Side-chain changes in a nanobody directed at a phage glutaredoxin domain

The target, a glutaredoxin domain-containing protein from unclassified Caudoviricetes, is represented by the sequence: MSSEQFFIVYTKPKCPYCTLAVDLLNEHGKIFDVVDLLQDQKSMSYIKGRGCTTVPQVFTATQVGRHLQRKELIGGHADLVKYFKKKN

The starting binder is a nanobody (VHH) with the sequence: QVQLQESGGGLVQAGGSLRLSCAASGSDGSIHTMGWYRQAPGKQRELVAHSPRNYPPYYADSVKGRFTISRDNAKNTVYLQMNSLKPEDTAVYYCNAVILDDDGNTLLYWGQGTQVTVSS

The predicted pose of the binder on its target:
């Protein structure tokens, strides 16, 4: 199987760059989770604890069994664009 | 334990229609995303359509305008309406689900697949 890189995108409502990040993952055919920080306080606390003050925040994820575990913080939409350019 | 069961596959003439269903059972968490993928013999599994939570559905270019994904969140079920079917749509169709469990873990489940065969 070619690379099965998974992603988790942390979002808030009415966030144009969140939409762009989701669109970019879709265009690359990726499997990803979308987390709404206003509806998940544990995720909000985690993101704030990482020092992240904006959305989107995009992580790569790896599958261990059935779990998708965060691996690397990519960053926002611009960082995701750069990420896919490096992977070519 | 969550299980995904596809149904609605079969043999159909080119130009025909099929409607696939995928029901999630045993879920004790929130289903964030459900989607449809397909795999033809000798090819890699590819995204057909998926319905991310809080975002519009996305479709692969090859099916855009012909396929429609929909979700019934109350039933934890996703559907794929496939119109104007072509022989190149022949594949095993899999659904998947991304679920947040009660412990805050993100889980990925796949169905076992349903065969769609489009005769010319």

The site spans the target's helix around Val22 and Asn26, its strand from Ile31 to Val35, and its segment from Arg66 to Leu68. The binder's CDR2 faces the helix, CDR1 meets the strand, and CDR3 pairs its backbone with the Arg66 segment, while framework residues cover target Gly29 and Ile31. Residues are numbered sequentially along each chain, without an antibody scheme.

All structures and binding outcomes here are computational predictions, and none comes from an assay. Each mutant is made from, and compared with, the best design so far, called the reference.

The sequence containing T106Y is predicted to bind the target more loosely than the starting design. In CDR3, Thr106 hydrogen-bonds to target Asp33 and rests against Leu68. Tyrosine keeps the backbone pairing with Leu68 and reaches target Val35 and Asp40, but gives up this position's bond to Asp33. The longer reach apparently does not repay the loss of threonine's close fit.

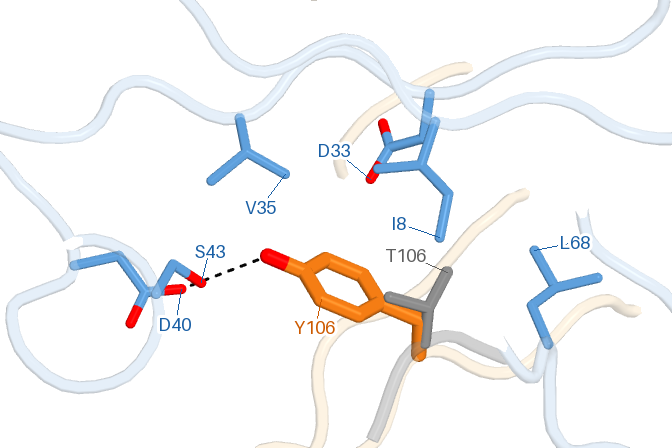
T106Y near target Asp33, Val35, Asp40 and Leu68, with the old side chain gray, the new one orange and target residues blue. Each close-up shows one of several predicted models, with close polar atoms joined by dashes; the text follows the consensus of the predictions, so the two can differ.

The Y58L mutant should bind the target less avidly than the reference. Tyr58 of CDR2 lies against target Asn26, whereas leucine contacts target Val22 and Phe32. Neighbouring contacts shift too, and binder His50 loses its hydrogen bond to Asn26. This disturbance may outweigh the new contacts.

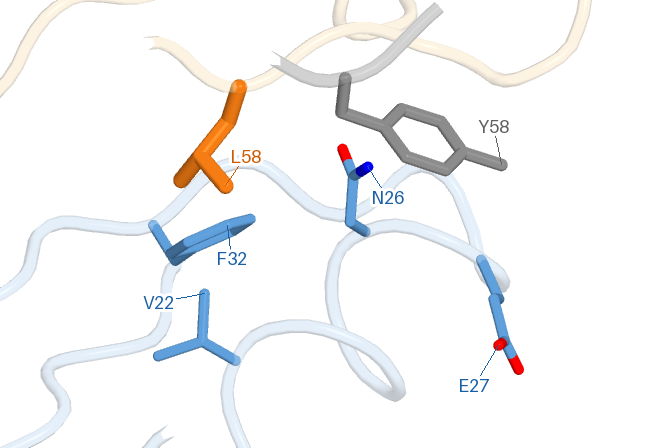
Y58L beside target Val22, Asn26, Glu27 and Phe32.

Against the reference, P52Q likely wins on binding. Glutamine preserves the contact that this CDR2 proline makes with target Phe32 and adds a hydrogen bond to target Asn26, which proline's ring cannot offer. Binder Leu47 and Tyr58 also gain contacts with the helix. The pairing of two amides plausibly explains the gain, and this mutant becomes the reference.

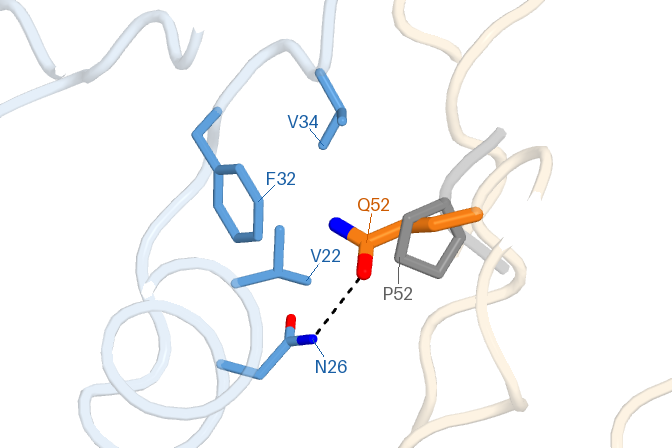
P52Q among target Val22, Asn26, Phe32 and Val34.

The predicted effect of Y58H on binding is about neutral. Histidine loses tyrosine's contact with target Glu27, but still lies against Asn26 and hydrogen-bonds to its backbone. A smaller polar ring thus seems an adequate substitute, although the reference keeps Tyr58.

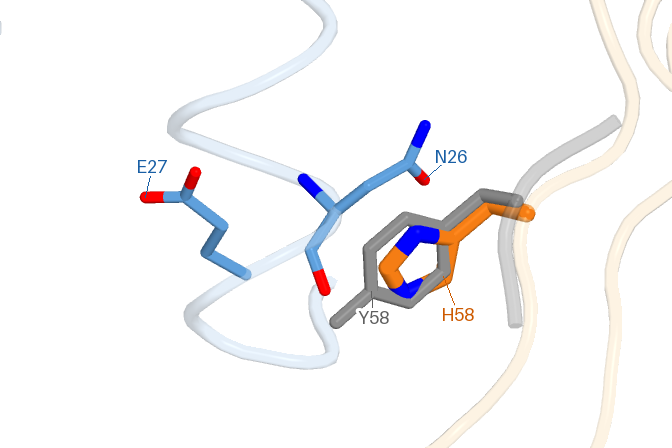
Y58H next to target Asn26 and Glu27.

The sequence containing Y109E is expected to bind more loosely. Tyr109 in CDR3 leans on target Arg66, and glutamate replaces that contact with a salt bridge. A charge pair near solvent often gains little over hydration, so a broad ring against the arginine may be worth more than an opposite charge.

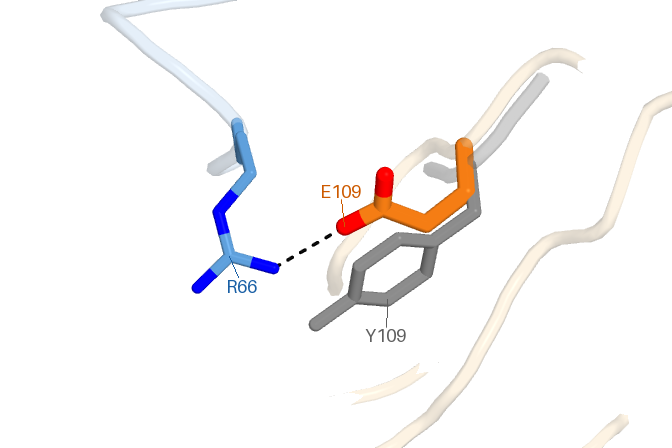
Y109E with target Arg66.

The H32A mutant should bind less avidly than the reference. His32 in CDR1 hydrogen-bonds both to target Asp33 and to the backbone of Val34, while alanine only grazes those residues. Its methyl group can make neither bond, which suggests that histidine is a polar anchor on the target strand.

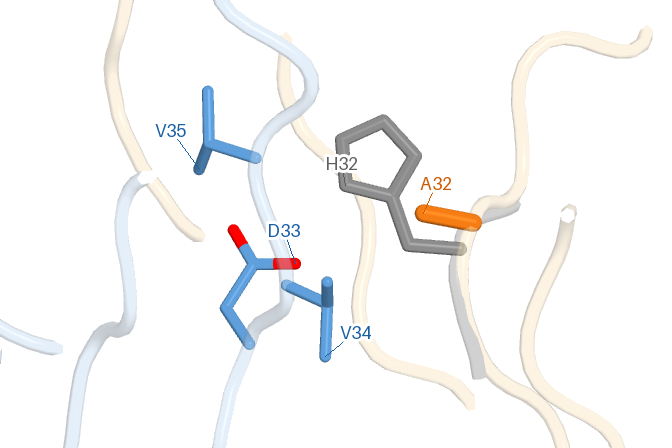
H32A opposite target Asp33, Val34 and Val35.

Against the reference, Q52F likely loses on binding. Phenylalanine spreads over target Val22, Asn26, Phe32 and Val34, but cannot form glutamine's hydrogen bond to Asn26, and binder Tyr58 loses touch with target Glu27. The missing bond, the bulk of the ring or both could be responsible.

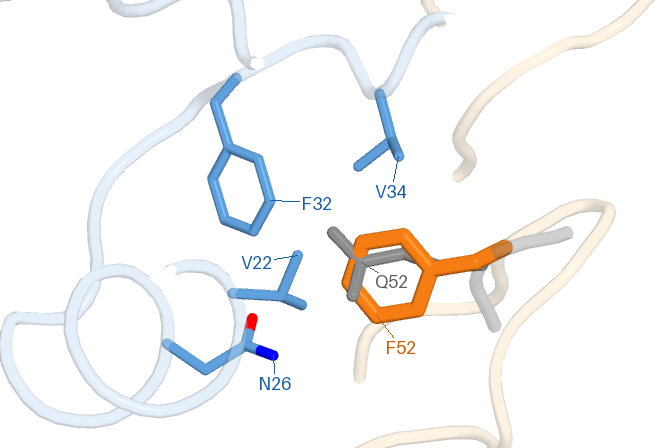
Q52F among target Val22, Asn26, Phe32 and Val34.

The computed effect of Y58D on binding is strongly negative. The mutant cannot be placed on the target with confidence, so there are no new contacts to interpret. Tyr58 lies against target Asn26 and Glu27, and a short carboxylate might both remove that cover and repel the glutamate.

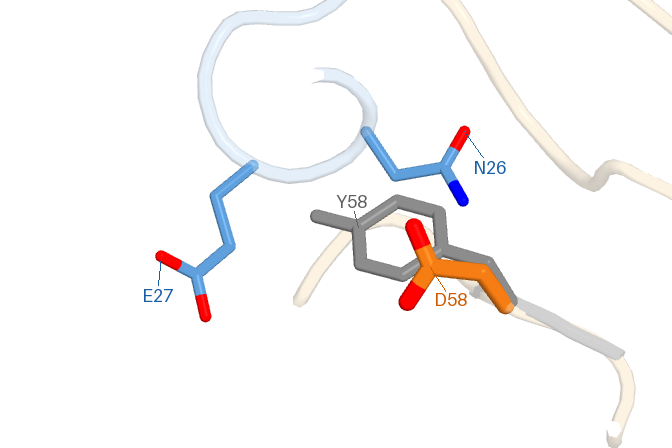
Y58D laid onto the earlier design's pose, near target Asn26 and Glu27.

The sequence containing L108N is predicted to bind about as tightly as the reference. Leu108 in CDR3 sits among target Phe6, Ile31 and Leu68. Asparagine loses the first two contacts but hydrogen-bonds to target Gln63, and the backbone pairing with target Arg66 survives. The polar gain seems to offset the hydrophobic loss, and leucine is retained.

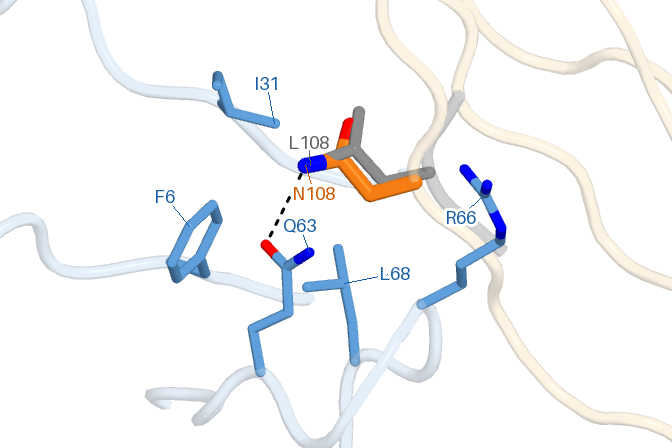
L108N with target Phe6, Ile31, Gln63, Arg66 and Leu68.

The L107F mutant should bind more avidly than the reference. Both side chains at this CDR3 position contact target Arg66 and His67, so the partners alone do not explain the gain. A flat aromatic face may suit arginine and histidine better than a branched chain does, and binder Tyr58 also acquires a hydrogen bond to the backbone of target Asn26. The change joins P52Q in the reference.

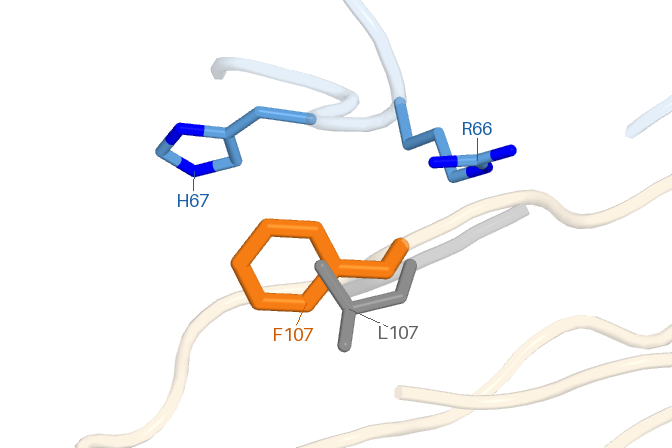
L107F against target Arg66 and His67.

Against this reference, T33I likely wins on binding. Thr33 in CDR1 scarcely reaches target Phe32, whereas isoleucine settles against both Phe32 and Val34. Binder Gln52 loses its own contact with Phe32, and Tyr58 its recent backbone bond, but a larger nonpolar side chain appears to suit this hydrophobic patch well enough to compensate. T33I is also carried forward.

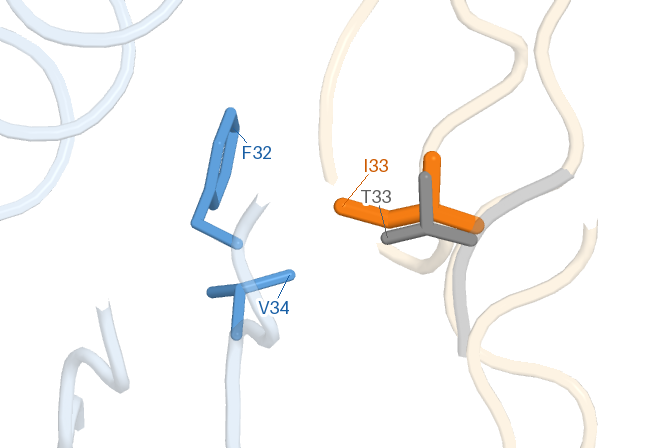
T33I beside target Phe32 and Val34.

The modelled effect of Q52Y on binding is negative. Like glutamine, tyrosine hydrogen-bonds to target Asn26, and it also contacts Val22 and Phe32, yet binder Ile33 loses target Val34. Since both aromatic residues fare worse here, with or without the hydrogen bond, crowding is a plausible common cause.

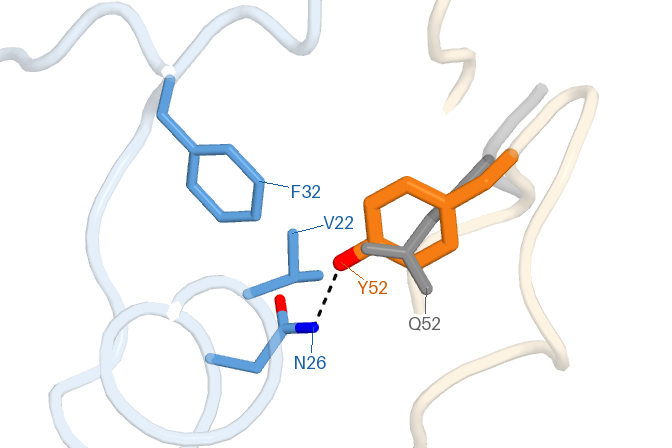
Q52Y near target Val22, Asn26 and Phe32.

The sequence containing R53K is expected to bind with essentially unchanged tightness. Arg53 in CDR2 hydrogen-bonds to target Gln39 in the starting design, but now only brushes Gln39 and Val34. Lysine makes no persistent contact, so the position seems to contribute little at this stage. Arginine stays.

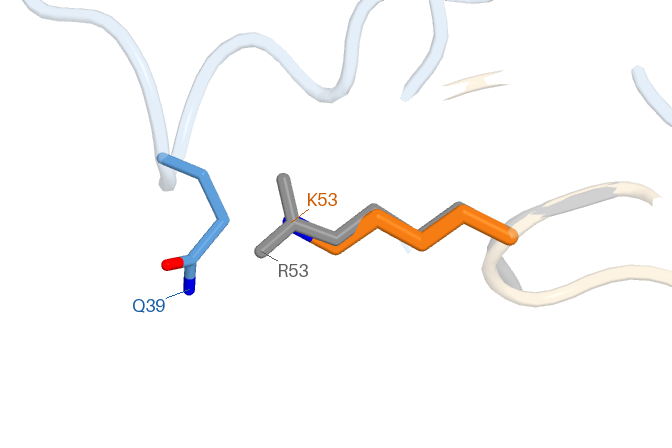
R53K with target Gln39.

The L108F mutant should bind less avidly than the reference. Phenylalanine keeps leucine's contacts with target Phe6, Ile31 and Leu68 and the backbone bond to Arg66, and binder Tyr37 even gains hydrogen bonds to the target backbone. These contacts do not account for the loss, though the ring may be too large for the space.

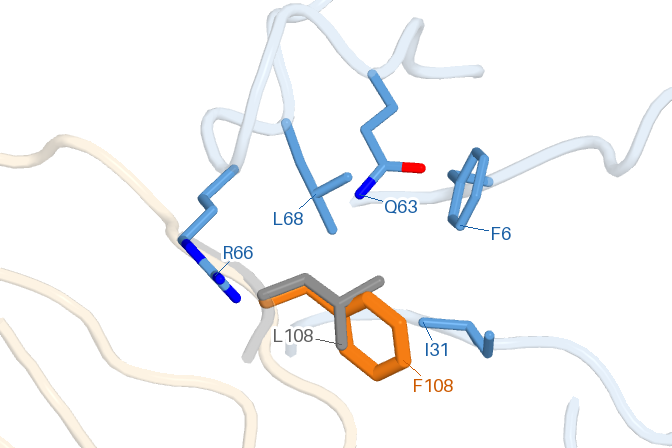
L108F among target Phe6, Ile31, Gln63, Arg66 and Leu68.

Against the reference, L108Y likely loses on binding by a wide margin. Tyrosine retains leucine's partners and adds a hydrogen bond to target Gln63, but binder Tyr37 no longer touches target Ile31. The compact asparagine bonds to Gln63 without penalty, so size is again the more probable difficulty.

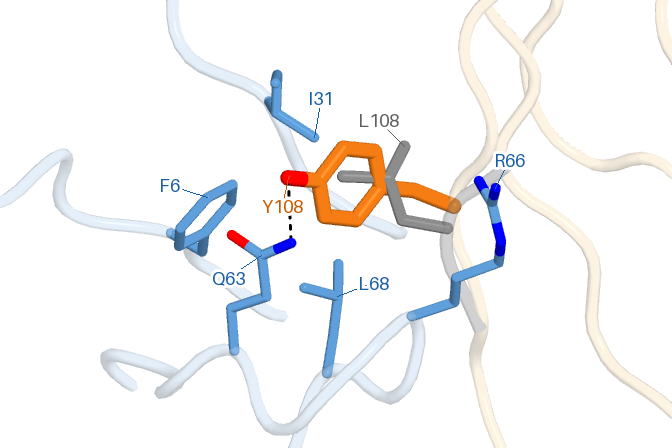
L108Y among target Phe6, Ile31, Gln63, Arg66 and Leu68.

The predicted effect of N96I on binding is roughly neutral. At the base of CDR3, isoleucine turns a glancing contact with target Ile31 into a firm one, and binder Arg53 regains its bond to target Gln39. Binder Tyr37, Leu108 and Trp110 already surround Ile31, perhaps leaving little to gain. The change is not kept.

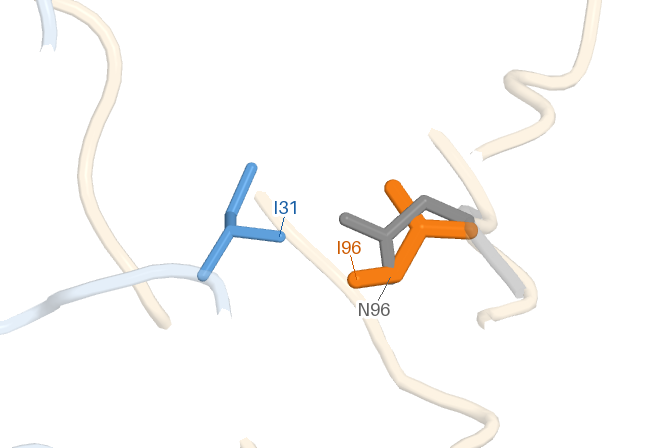
N96I next to target Ile31.

The best design overall is T33I+P52Q+L107F, which has a confidently modelled interface and is predicted to bind far better than the start. Its sequence is: QVQLQESGGGLVQAGGSLRLSCAASGSDGSIHIMGWYRQAPGKQRELVAHSQRNYPPYYADSVKGRFTISRDNAKNTVYLQMNSLKPEDTAVYYCNAVILDDDGNTFLYWGQGTQVTVSS

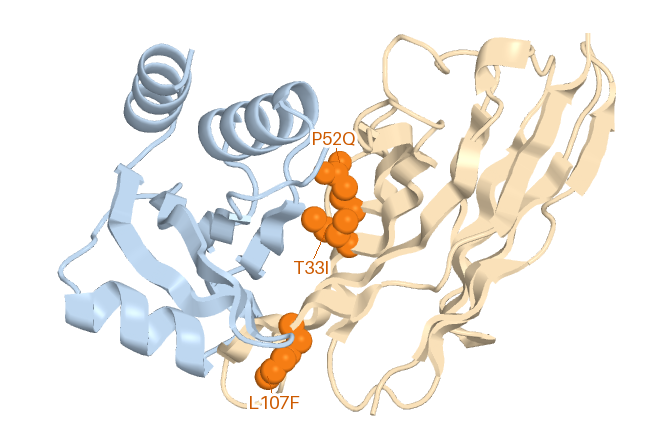
The final complex, with the target pale blue, the binder pale orange and the side chains that differ from the start as orange spheres.

Along the target's strand and helix, the predictions favor a close match of size and polarity. Binder His32 and Thr106 supply hydrogen bonds to target Asp33, while a nonpolar Ile33 covers target Phe32 and Val34. Target Asn26 is best served by hydrogen bonds from binder His50 and a slender Gln52, together with a ring at position 58, either tyrosine or histidine. In CDR3, the predictions favor backbone pairing with target Arg66 and Leu68, aromatic residues at binder positions 107 and 109, and a medium-sized leucine or asparagine at 108. Binder positions 53 and 96 appear indifferent to the changes tried.

The predictions disfavor aromatic bulk at binder positions 52, 106 and 108, truncation of His32, leucine at 58, and acidic replacements for Tyr58 or Tyr109. An extra contact or salt bridge does not by itself improve predicted binding to this target. The favored changes keep a position's existing partners and appear to fit them better.